Student: The target is a bacterial polymerase beta nucleotidyltransferase domain-containing protein.

Target sequence: MNELHKIKQIIIRVLEKENFSCEEVILFGSRARKDFREDSDWDILVIVKEGLNHEQKKKLWYEIYTALHKEFPISSFDLILKSKSVYEEEKLVVNTISNEAYIEGIKL

Starting nanobody, numbered sequentially along the chain: EVQLVESGGGLVQAGGSLGLSCSASGLTFSDYFMGWYRQAPGKQREFVARIEPGGTTYYADTVKGRFTISRDNAKNTVYLQMNSLKPEDTAVYYCSSKGFGSPKYWGQGTLVTVSS

Here is the predicted structure of the unmutated complex.
């Protein structure tokens, strides 16, 4: 069973339940570069088609974080949510999460 | 500055019980996922238990039915009640916290030794 596939399916399920549409899920950071330790975070960027305000991000973060740890209780996740419009603006801006994910991330 | 301080560790005989606590400061405690992990000598750190802001709990299979995590938001404290202790429960126990927009924080640990 592929953990990455399961991670994506959990994220899609939560987003759809909350009436949001998944644009992309990107693994980035040390696990995407394959230079990680066993206890390294899973750095996950979730791109949502719709716009997101602060409260929507917080609610989605809570729901996704809870669902991921229910399935993967021993893993450590670092979860970032962005709207598609913000991601597209930022992905070419050096020193942003979106740029790191764009350059070296793995689409799930 | 976020600080997590564990207490309650010690020496206990197999079959016995021990309660751990973790006091948190520098964070909005009621918004955080709180957890317990443990690390035995020469082994990787392993998950023990987690409690959500809303109170829902999760346990590793190895401790389910014996350990209970709880929280007191008024005291900014998370607890781990450990019953029916076994020698393989011997480890340093670490408190952890995670919230929206924050890194994962760890305490310095408290040693639990279970003698046979």
């Amino acid at each position: 069973m592929n953990e990455l596939h399961k991670i994506k399916q959990i994220i899609i399920r939560v987003l759809e339940k909350e009436n949001f549409s998944c644009e992309e899920v990107i693994l980035f950071g040390s696990r995407a570069r394959k230079d990680f330790r066993e206890d390294s975070d899973w750095d996950i960027l979730v791109i949502v088609k719709e716009g997101l305000n602060h409260e929507q991000k917080k609610k989605l973060w809570y729901e996704i974080y809870t669902a991921l740890h229910k399935e993967f209780p021993i893993s450590s996740f670092d979860l970032i949510l962005k709207s598609k419009s913000v991601y597209e603006e930022e992905k070419l801006v050096v020193n942003t999460i979106s740029n790191e994910a764009y350059i070296e991330g793995i689409k799930l | 500055e976020v600080q997590l301080v564990e207490s309650g560790g010690g020496l206990v005989q197999a079959g016995g019980s021990l309660g751990l606590s973790c006091s948190a400061s520098g964070l909005t405690f009621s918004d955080y996922f709180m957890g317990w992990y443990r690390q035995a000598p020469g082994k990787q750190r392993e998950f023990v238990a987690r409690i959500e802001p809303g109170g829902t709990t999760y346990y590793a299979d190895t401790v389910k039915g014996r350990f209970t995590i709880s929280r007191d938001n008024a005291k900014n404290t998370v607890y781990l009640q450990m019953n029916s202790l076994k020698p393989e429960d011997t480890a340093v126990y670490y408190c952890s916290s995670k919230g929206f927009g924050s890194p994962k924080y760890w305490g310095q640990g408290t040693l639990v030794t279970v003698s046979s």

All structures and binding outcomes here are predictions from modeled complexes, not measurements.

What does F100->Y do in the binder's CDR3?

Tutor: It is predicted to be harmless, with no real gain, so the starting design remains the incumbent, our best so far. Either ring rests against the target's helical residues H54, K57, K58 and W61. Tyrosine keeps the flat aromatic surface, and its hydroxyl seems to add little.

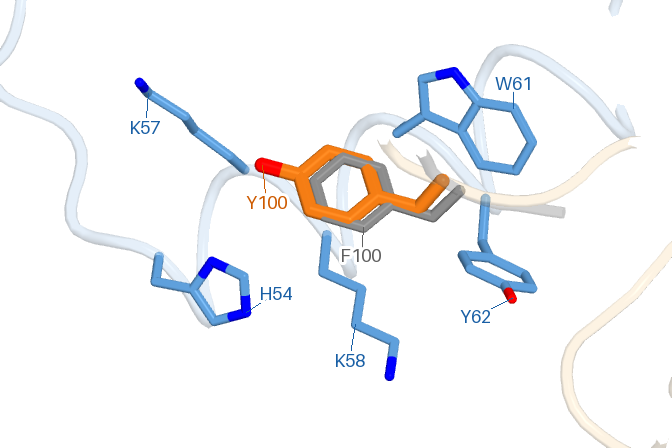
F100->Y beside target H54, K57, K58, W61 and Y62, with the old side chain gray, the new one orange and target residues blue. Only one of the repeated predictions is pictured each time, with dashes for its possible hydrogen bonds; the discussion ignores those that don't recur across predictions.

Student: What about D31->N in CDR1, G54->A and Y58->N in CDR2, and G99->Y in CDR3?

Tutor: Together they are predicted to boost binding greatly, and all four carry forward in a new incumbent. Binder position 31 gives up its salt bridge to target K58, but Y99 now lies against that lysine, whereas glycine only grazed target W61. An aromatic ring suits lysine's long hydrocarbon stem.

Binder position 58 moves from target K70 to P73, and position 54 still only brushes target Y62. The binder's framework Q44 also gains contact with target R37 and a hydrogen bond to the backbone of E38. No single swap can take the credit.

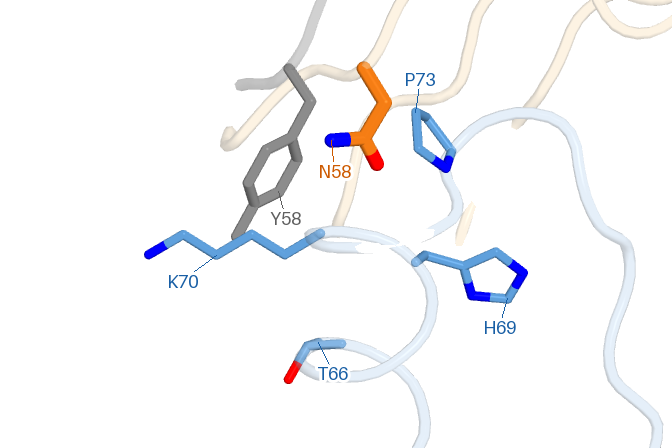
Y58->N with target T66, H69, K70 and P73.

Student: How does K98->A in CDR3 fare?

Tutor: The calculation strongly disfavors it. The lysine lay against target W61, and with alanine there is no reliable bound arrangement. A methyl group probably cannot cover the tryptophan as the long chain did, and the positive charge is gone too.

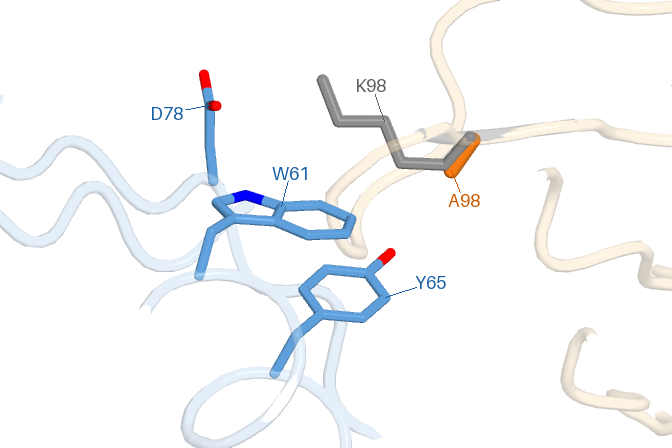
K98->A laid onto the incumbent's pose, with target W61, Y65 and D78.

Student: And F33->M in CDR1, with R50->G, N58->P and Y99->H?

Tutor: This design is predicted to be very harmful, and its placement becomes uncertain. In the incumbent, F33 nestles among target W61, Y62, Y65 and T66, while CDR2's R50 touches target H69 and hydrogen-bonds to the backbone of P73. Losing that ring and the arginine could each matter, but the binder residues meeting target P73 and K58 change as well.

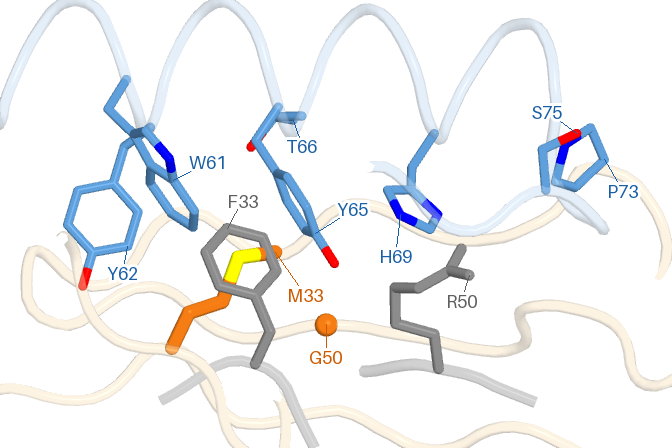
F33->M and R50->G with target W61, Y62, Y65, T66, H69, P73 and S75.

Student: What happens with F100->L alone?

Tutor: It is predicted to diminish binding sharply, leaving no dependable model of the complex. Leucine is hydrophobic, but lacks the flat face that phenylalanine presents to target H54, K57, K58 and W61. Since tyrosine is tolerated, I infer that the ring matters.

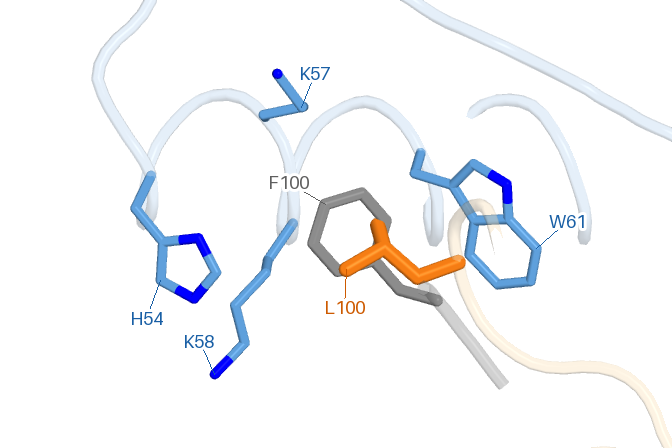
F100->L with target H54, K57, K58 and W61.

Student: Suppose the design combines R50->N, K98->F, Y99->I and F100->W?

Tutor: It is heavily disfavored by the calculation, with no convincing docking. The swaps shorten the side chain reaching target H69 and P73, and rebuild the CDR3 stretch covering target K58 and W61. With so much altered, we cannot tell whether tryptophan alone would fit at binder position 100.

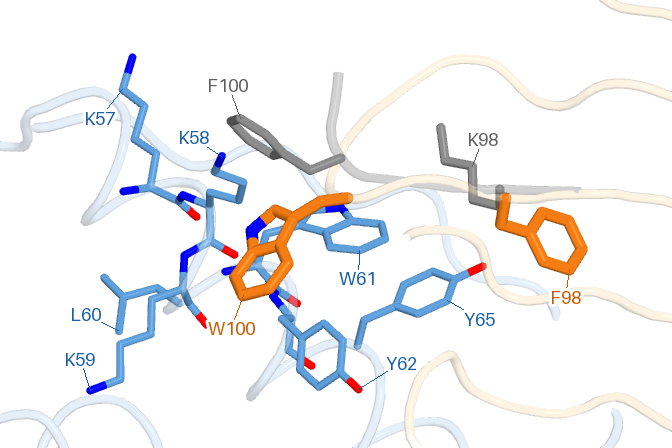
F100->W and K98->F laid onto the incumbent's pose, with target K57, K58, K59, L60, W61, Y62 and Y65.

Student: How about N58->R, Y59->R, Y99->T and F100->Y?

Tutor: The set is predicted to be very harmful. Binder position 58 shifts from target P73 to K70, bringing like charges near each other, and position 59 loses its faint touch on P73. T99 hydrogen-bonds to target Y62 but leaves K58, while Y100 keeps the old contacts and adds Y62.

Elsewhere, binder F33 and E52 lose target T66, and Q44 loses its bond to target E38. The new contacts apparently cannot offset these losses.

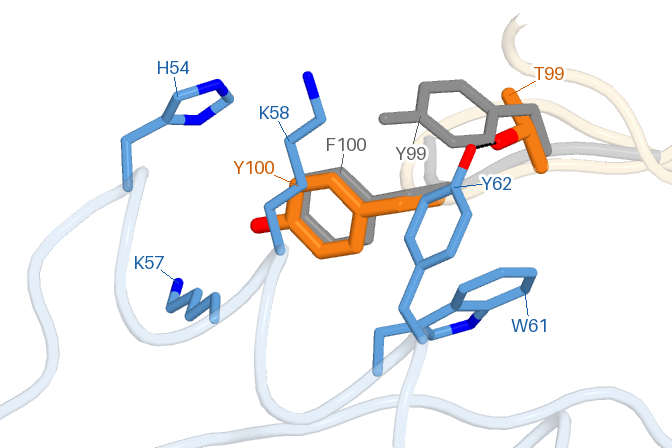
F100->Y and Y99->T with target H54, K57, K58, W61 and Y62.

Student: What does Y99->R do by itself?

Tutor: The calculation disfavors it by a wide margin. Tyrosine leaned on target K58, whereas arginine merely skims target W61 and Y62. Packing is lost, and a positive charge is probably unwelcome beside this lysine-bearing helix.

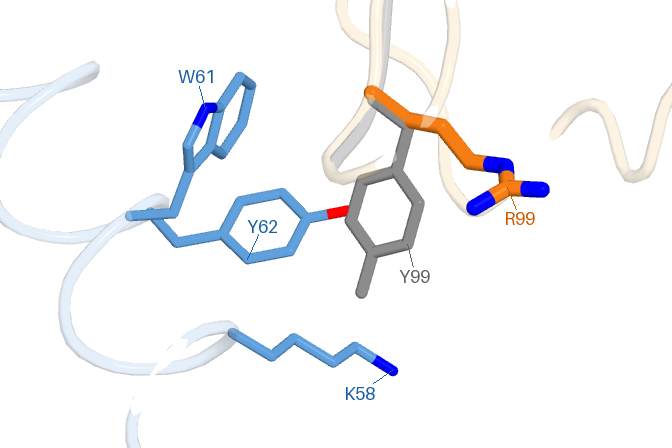
Y99->R with target K58, W61 and Y62.

Student: And N58->Q in CDR2?

Tutor: That swap is predicted to be helpful, and this design becomes the incumbent. Glutamine keeps asparagine's contact with target P73 and also reaches H69. Its extra methylene plausibly lets the same neutral amide span the two. The binder's framework Y37 gains a hydrogen bond to target S76 as well.

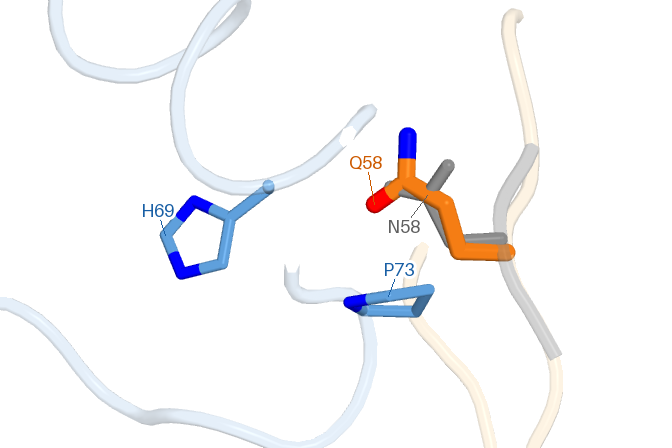
N58->Q with target H69 and P73.

Student: What comes of E52->T, also in CDR2?

Tutor: It is predicted to diminish binding greatly. Glutamate rested against target T66, but the shorter, branched threonine only grazes target Y62. Binder Q58 gains a hydrogen bond to the backbone of target H69 yet leaves P73, and Y37 loses its bond to target S76. Reach at position 52 may help keep the wider interface seated.

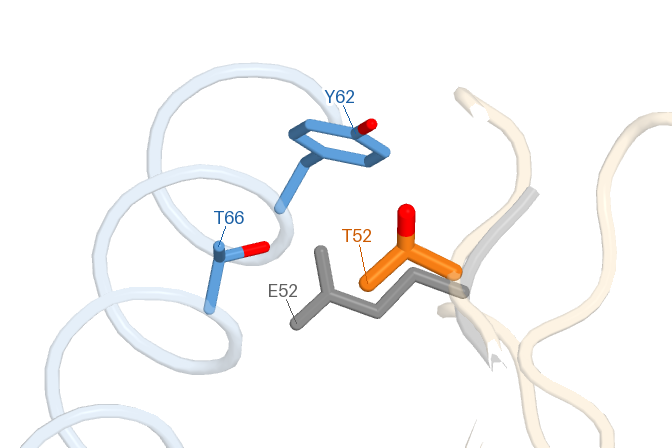
E52->T with target Y62 and T66.

Student: And its neighbor, P53->R?

Tutor: The calculation strongly disfavors it and yields no trustworthy complex. Proline sat against the ring of target Y62, a common pairing, and it also restricts the loop's backbone. A long, flexible, charged residue may spoil both the fit and the loop's shape.

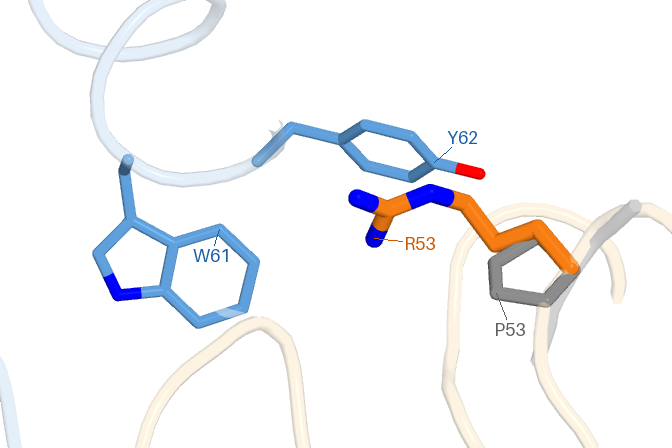
P53->R laid onto the incumbent's pose, with target W61 and Y62.

Student: What about F33->Y, R50->Y, Y99->K and F100->L together?

Tutor: They are predicted to be very harmful, and the binder finds no clear position. The incumbent's R50 hydrogen-bonds to target H69 and the backbone of P73 and S75, a network tyrosine is unlikely to reproduce. Both CDR3 rings against target K58 also vanish, and F100->L was already disfavored alone. F33->Y cannot be judged in this company.

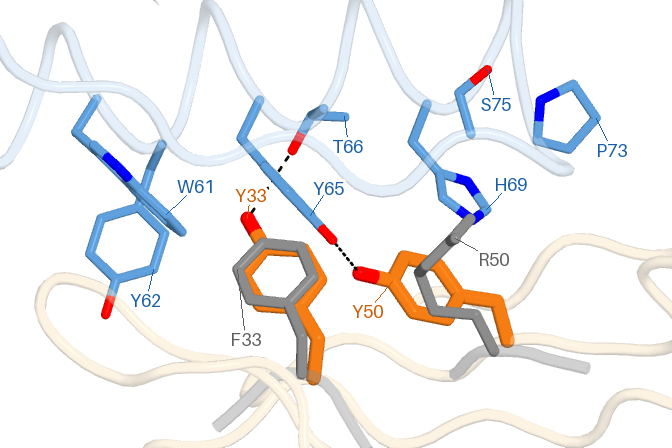
F33->Y and R50->Y with target W61, Y62, Y65, T66, H69, P73 and S75.

Student: What if Y99->G restores the starting residue?

Tutor: It is predicted to be harmful, though less so than arginine there. Contact with target K58 gives way to a faint touch on W61. Binder F33 also loses target T66, Y37 loses target S76, and Q58 loses target P73. This reversal suggests that Y99 contributed to the earlier gain from four swaps, perhaps by steadying the whole pose.

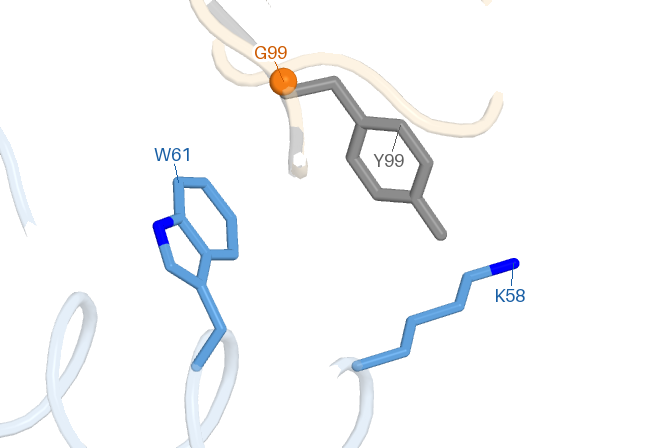
Y99->G with target K58 and W61.

Student: How do R50->L, E52->S, Q58->K and F100->I fare?

Tutor: That design is heavily disfavored by the calculation, and its binding mode is unresolved. Leucine cannot make R50's side-chain hydrogen bonds, serine may fall short of target T66, and lysine puts a charge where glutamine met target H69 and P73. Isoleucine removes the ring beside target W61. Any of these could contribute.

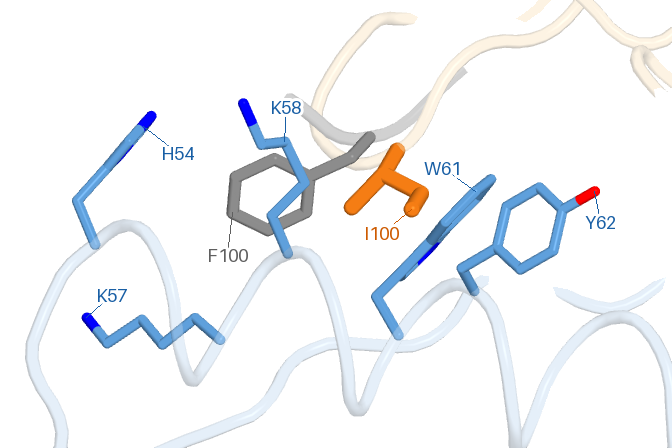
F100->I laid onto the incumbent's pose, with target H54, K57, K58, W61 and Y62.

Student: And F33->M, E52->G, A54->S and Y99->E?

Tutor: The combination is predicted to diminish binding severely, with no credible pose to inspect. It removes the ring among the target's aromatics, the side chain against target T66 and the ring against target K58. Glutamate might pair with that lysine, but any such attraction does not rescue the design. Binder A54 hardly met target Y62, so its role is unclear.

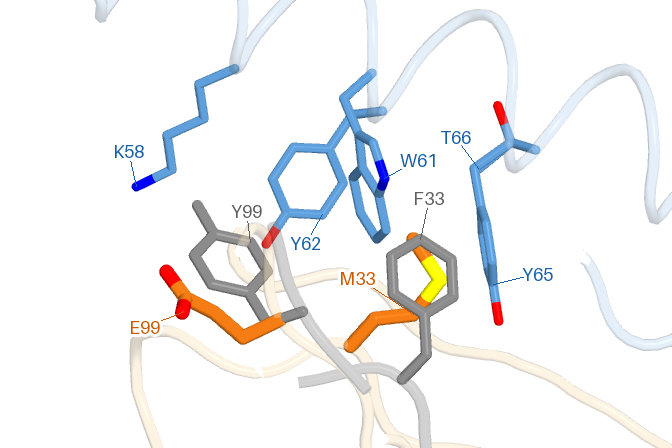
F33->M and Y99->E with target K58, W61, Y62, Y65 and T66.

Student: What is the outcome of R50->Y, Y99->A, F100->L and K104->I?

Tutor: These swaps are predicted to be very harmful, and the complex becomes doubtful. Besides replacing R50 and both rings against target K58, they remove the amine with which CDR3's K104 hydrogen-bonds to target S76. That loss is not tested separately, so its cost is unknown.

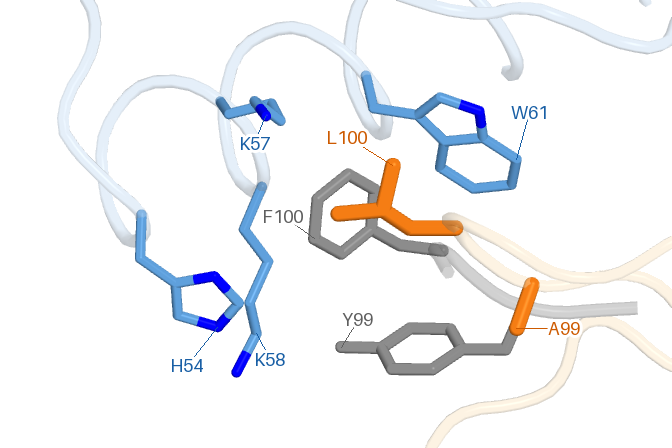
F100->L and Y99->A with target H54, K57, K58 and W61.

Student: What about R50->K alone?

Tutor: It is strongly disfavored by the calculation, which cannot place the binder reliably. Lysine keeps the charge, but arginine's broad, planar guanidinium can lie against target H69 while offering hydrogen bonds to it and to the backbone of P73 and S75. That geometry appears to matter beyond charge.

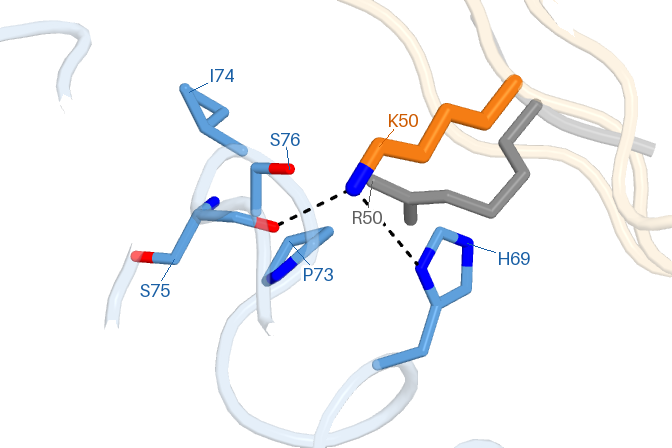
R50->K with target H69, P73, I74, S75 and S76.

Student: Suppose the swaps are F33->L, R50->Y, P53->V and F100->Y?

Tutor: They are predicted to diminish binding greatly. L33, V53 and Y100 keep their predecessors' target partners, but Y50 retains only contact with target H69, without arginine's hydrogen bonds. Binder Y37, F47 and Q58 form new contacts with H69 while losing target S76, I74 and P73, respectively. Weaker attachment to that target loop is a plausible cause, though no swap is isolated.

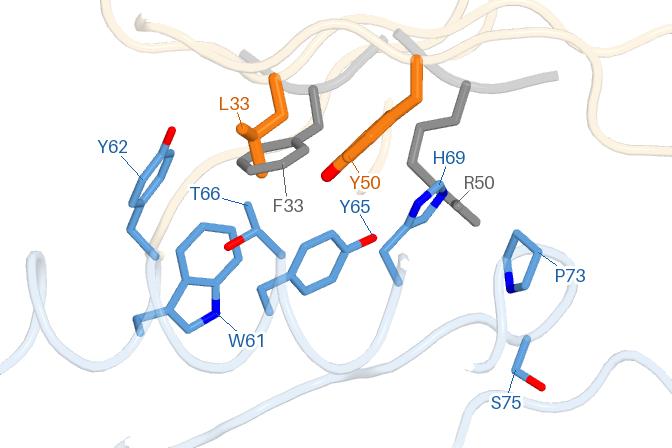
F33->L and R50->Y with target W61, Y62, Y65, T66, H69, P73 and S75.

Student: And F100->V?

Tutor: It is predicted to be very harmful. Valine still meets target K58 and W61 but no longer reaches H54 or K57, and binder Y37 loses its bond to target S76. As with leucine, a smaller aliphatic side chain seems unable to replace the ring.

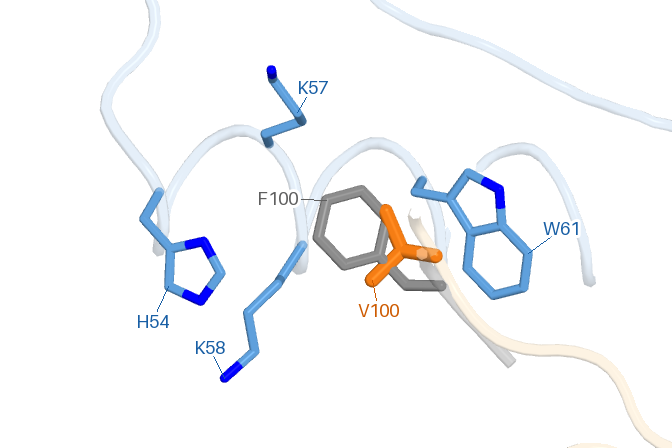
F100->V with target H54, K57, K58 and W61.

Student: Which design is best overall?

Tutor: The incumbent carrying D31->N, G54->A, Y58->Q and G99->Y relative to the start. It is predicted to bind far better than the starting design, with a confidently modeled interface.

Final sequence: EVQLVESGGGLVQAGGSLGLSCSASGLTFSNYFMGWYRQAPGKQREFVARIEPAGTTQYADTVKGRFTISRDNAKNTVYLQMNSLKPEDTAVYYCSSKYFGSPKYWGQGTLVTVSS

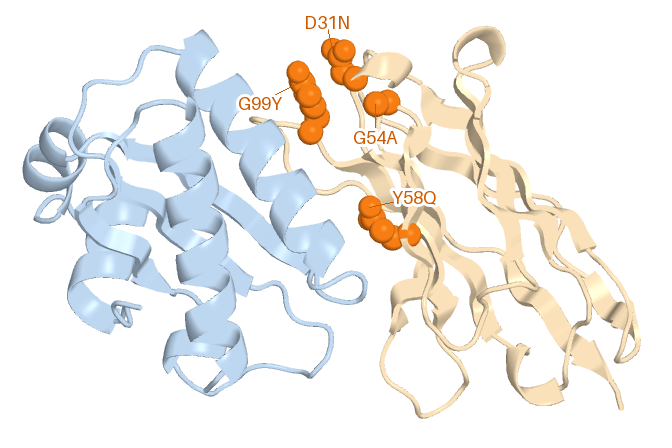
The whole final complex, with the target pale blue, the binder pale orange and side chains that differ from the start as orange spheres.

Student: So what does this target want from a binder?

Tutor: Along the target's helix, the predictions favor rings and long side chains: phenylalanine or tyrosine at binder position 100, tyrosine at 99 against target K58, and lysine at 98, which in the final model covers target W61 and Y65 and forms a salt bridge with D78. They also favor keeping binder P53 against target Y62 and E52 against T66. Binder F33 sits among the target's aromatics, though it is never changed alone.

Around target H69 and the following loop, they favor arginine at binder position 50 for hydrogen bonding and neutral glutamine at 58 for reach. Binder Y37, Q44, F47 and K104 add contacts whose individual worth is untested.

The predictions argue against leucine or valine at binder position 100, arginine or glycine at 99, shortening 52 or 98, arginine at 53, and even lysine in place of R50.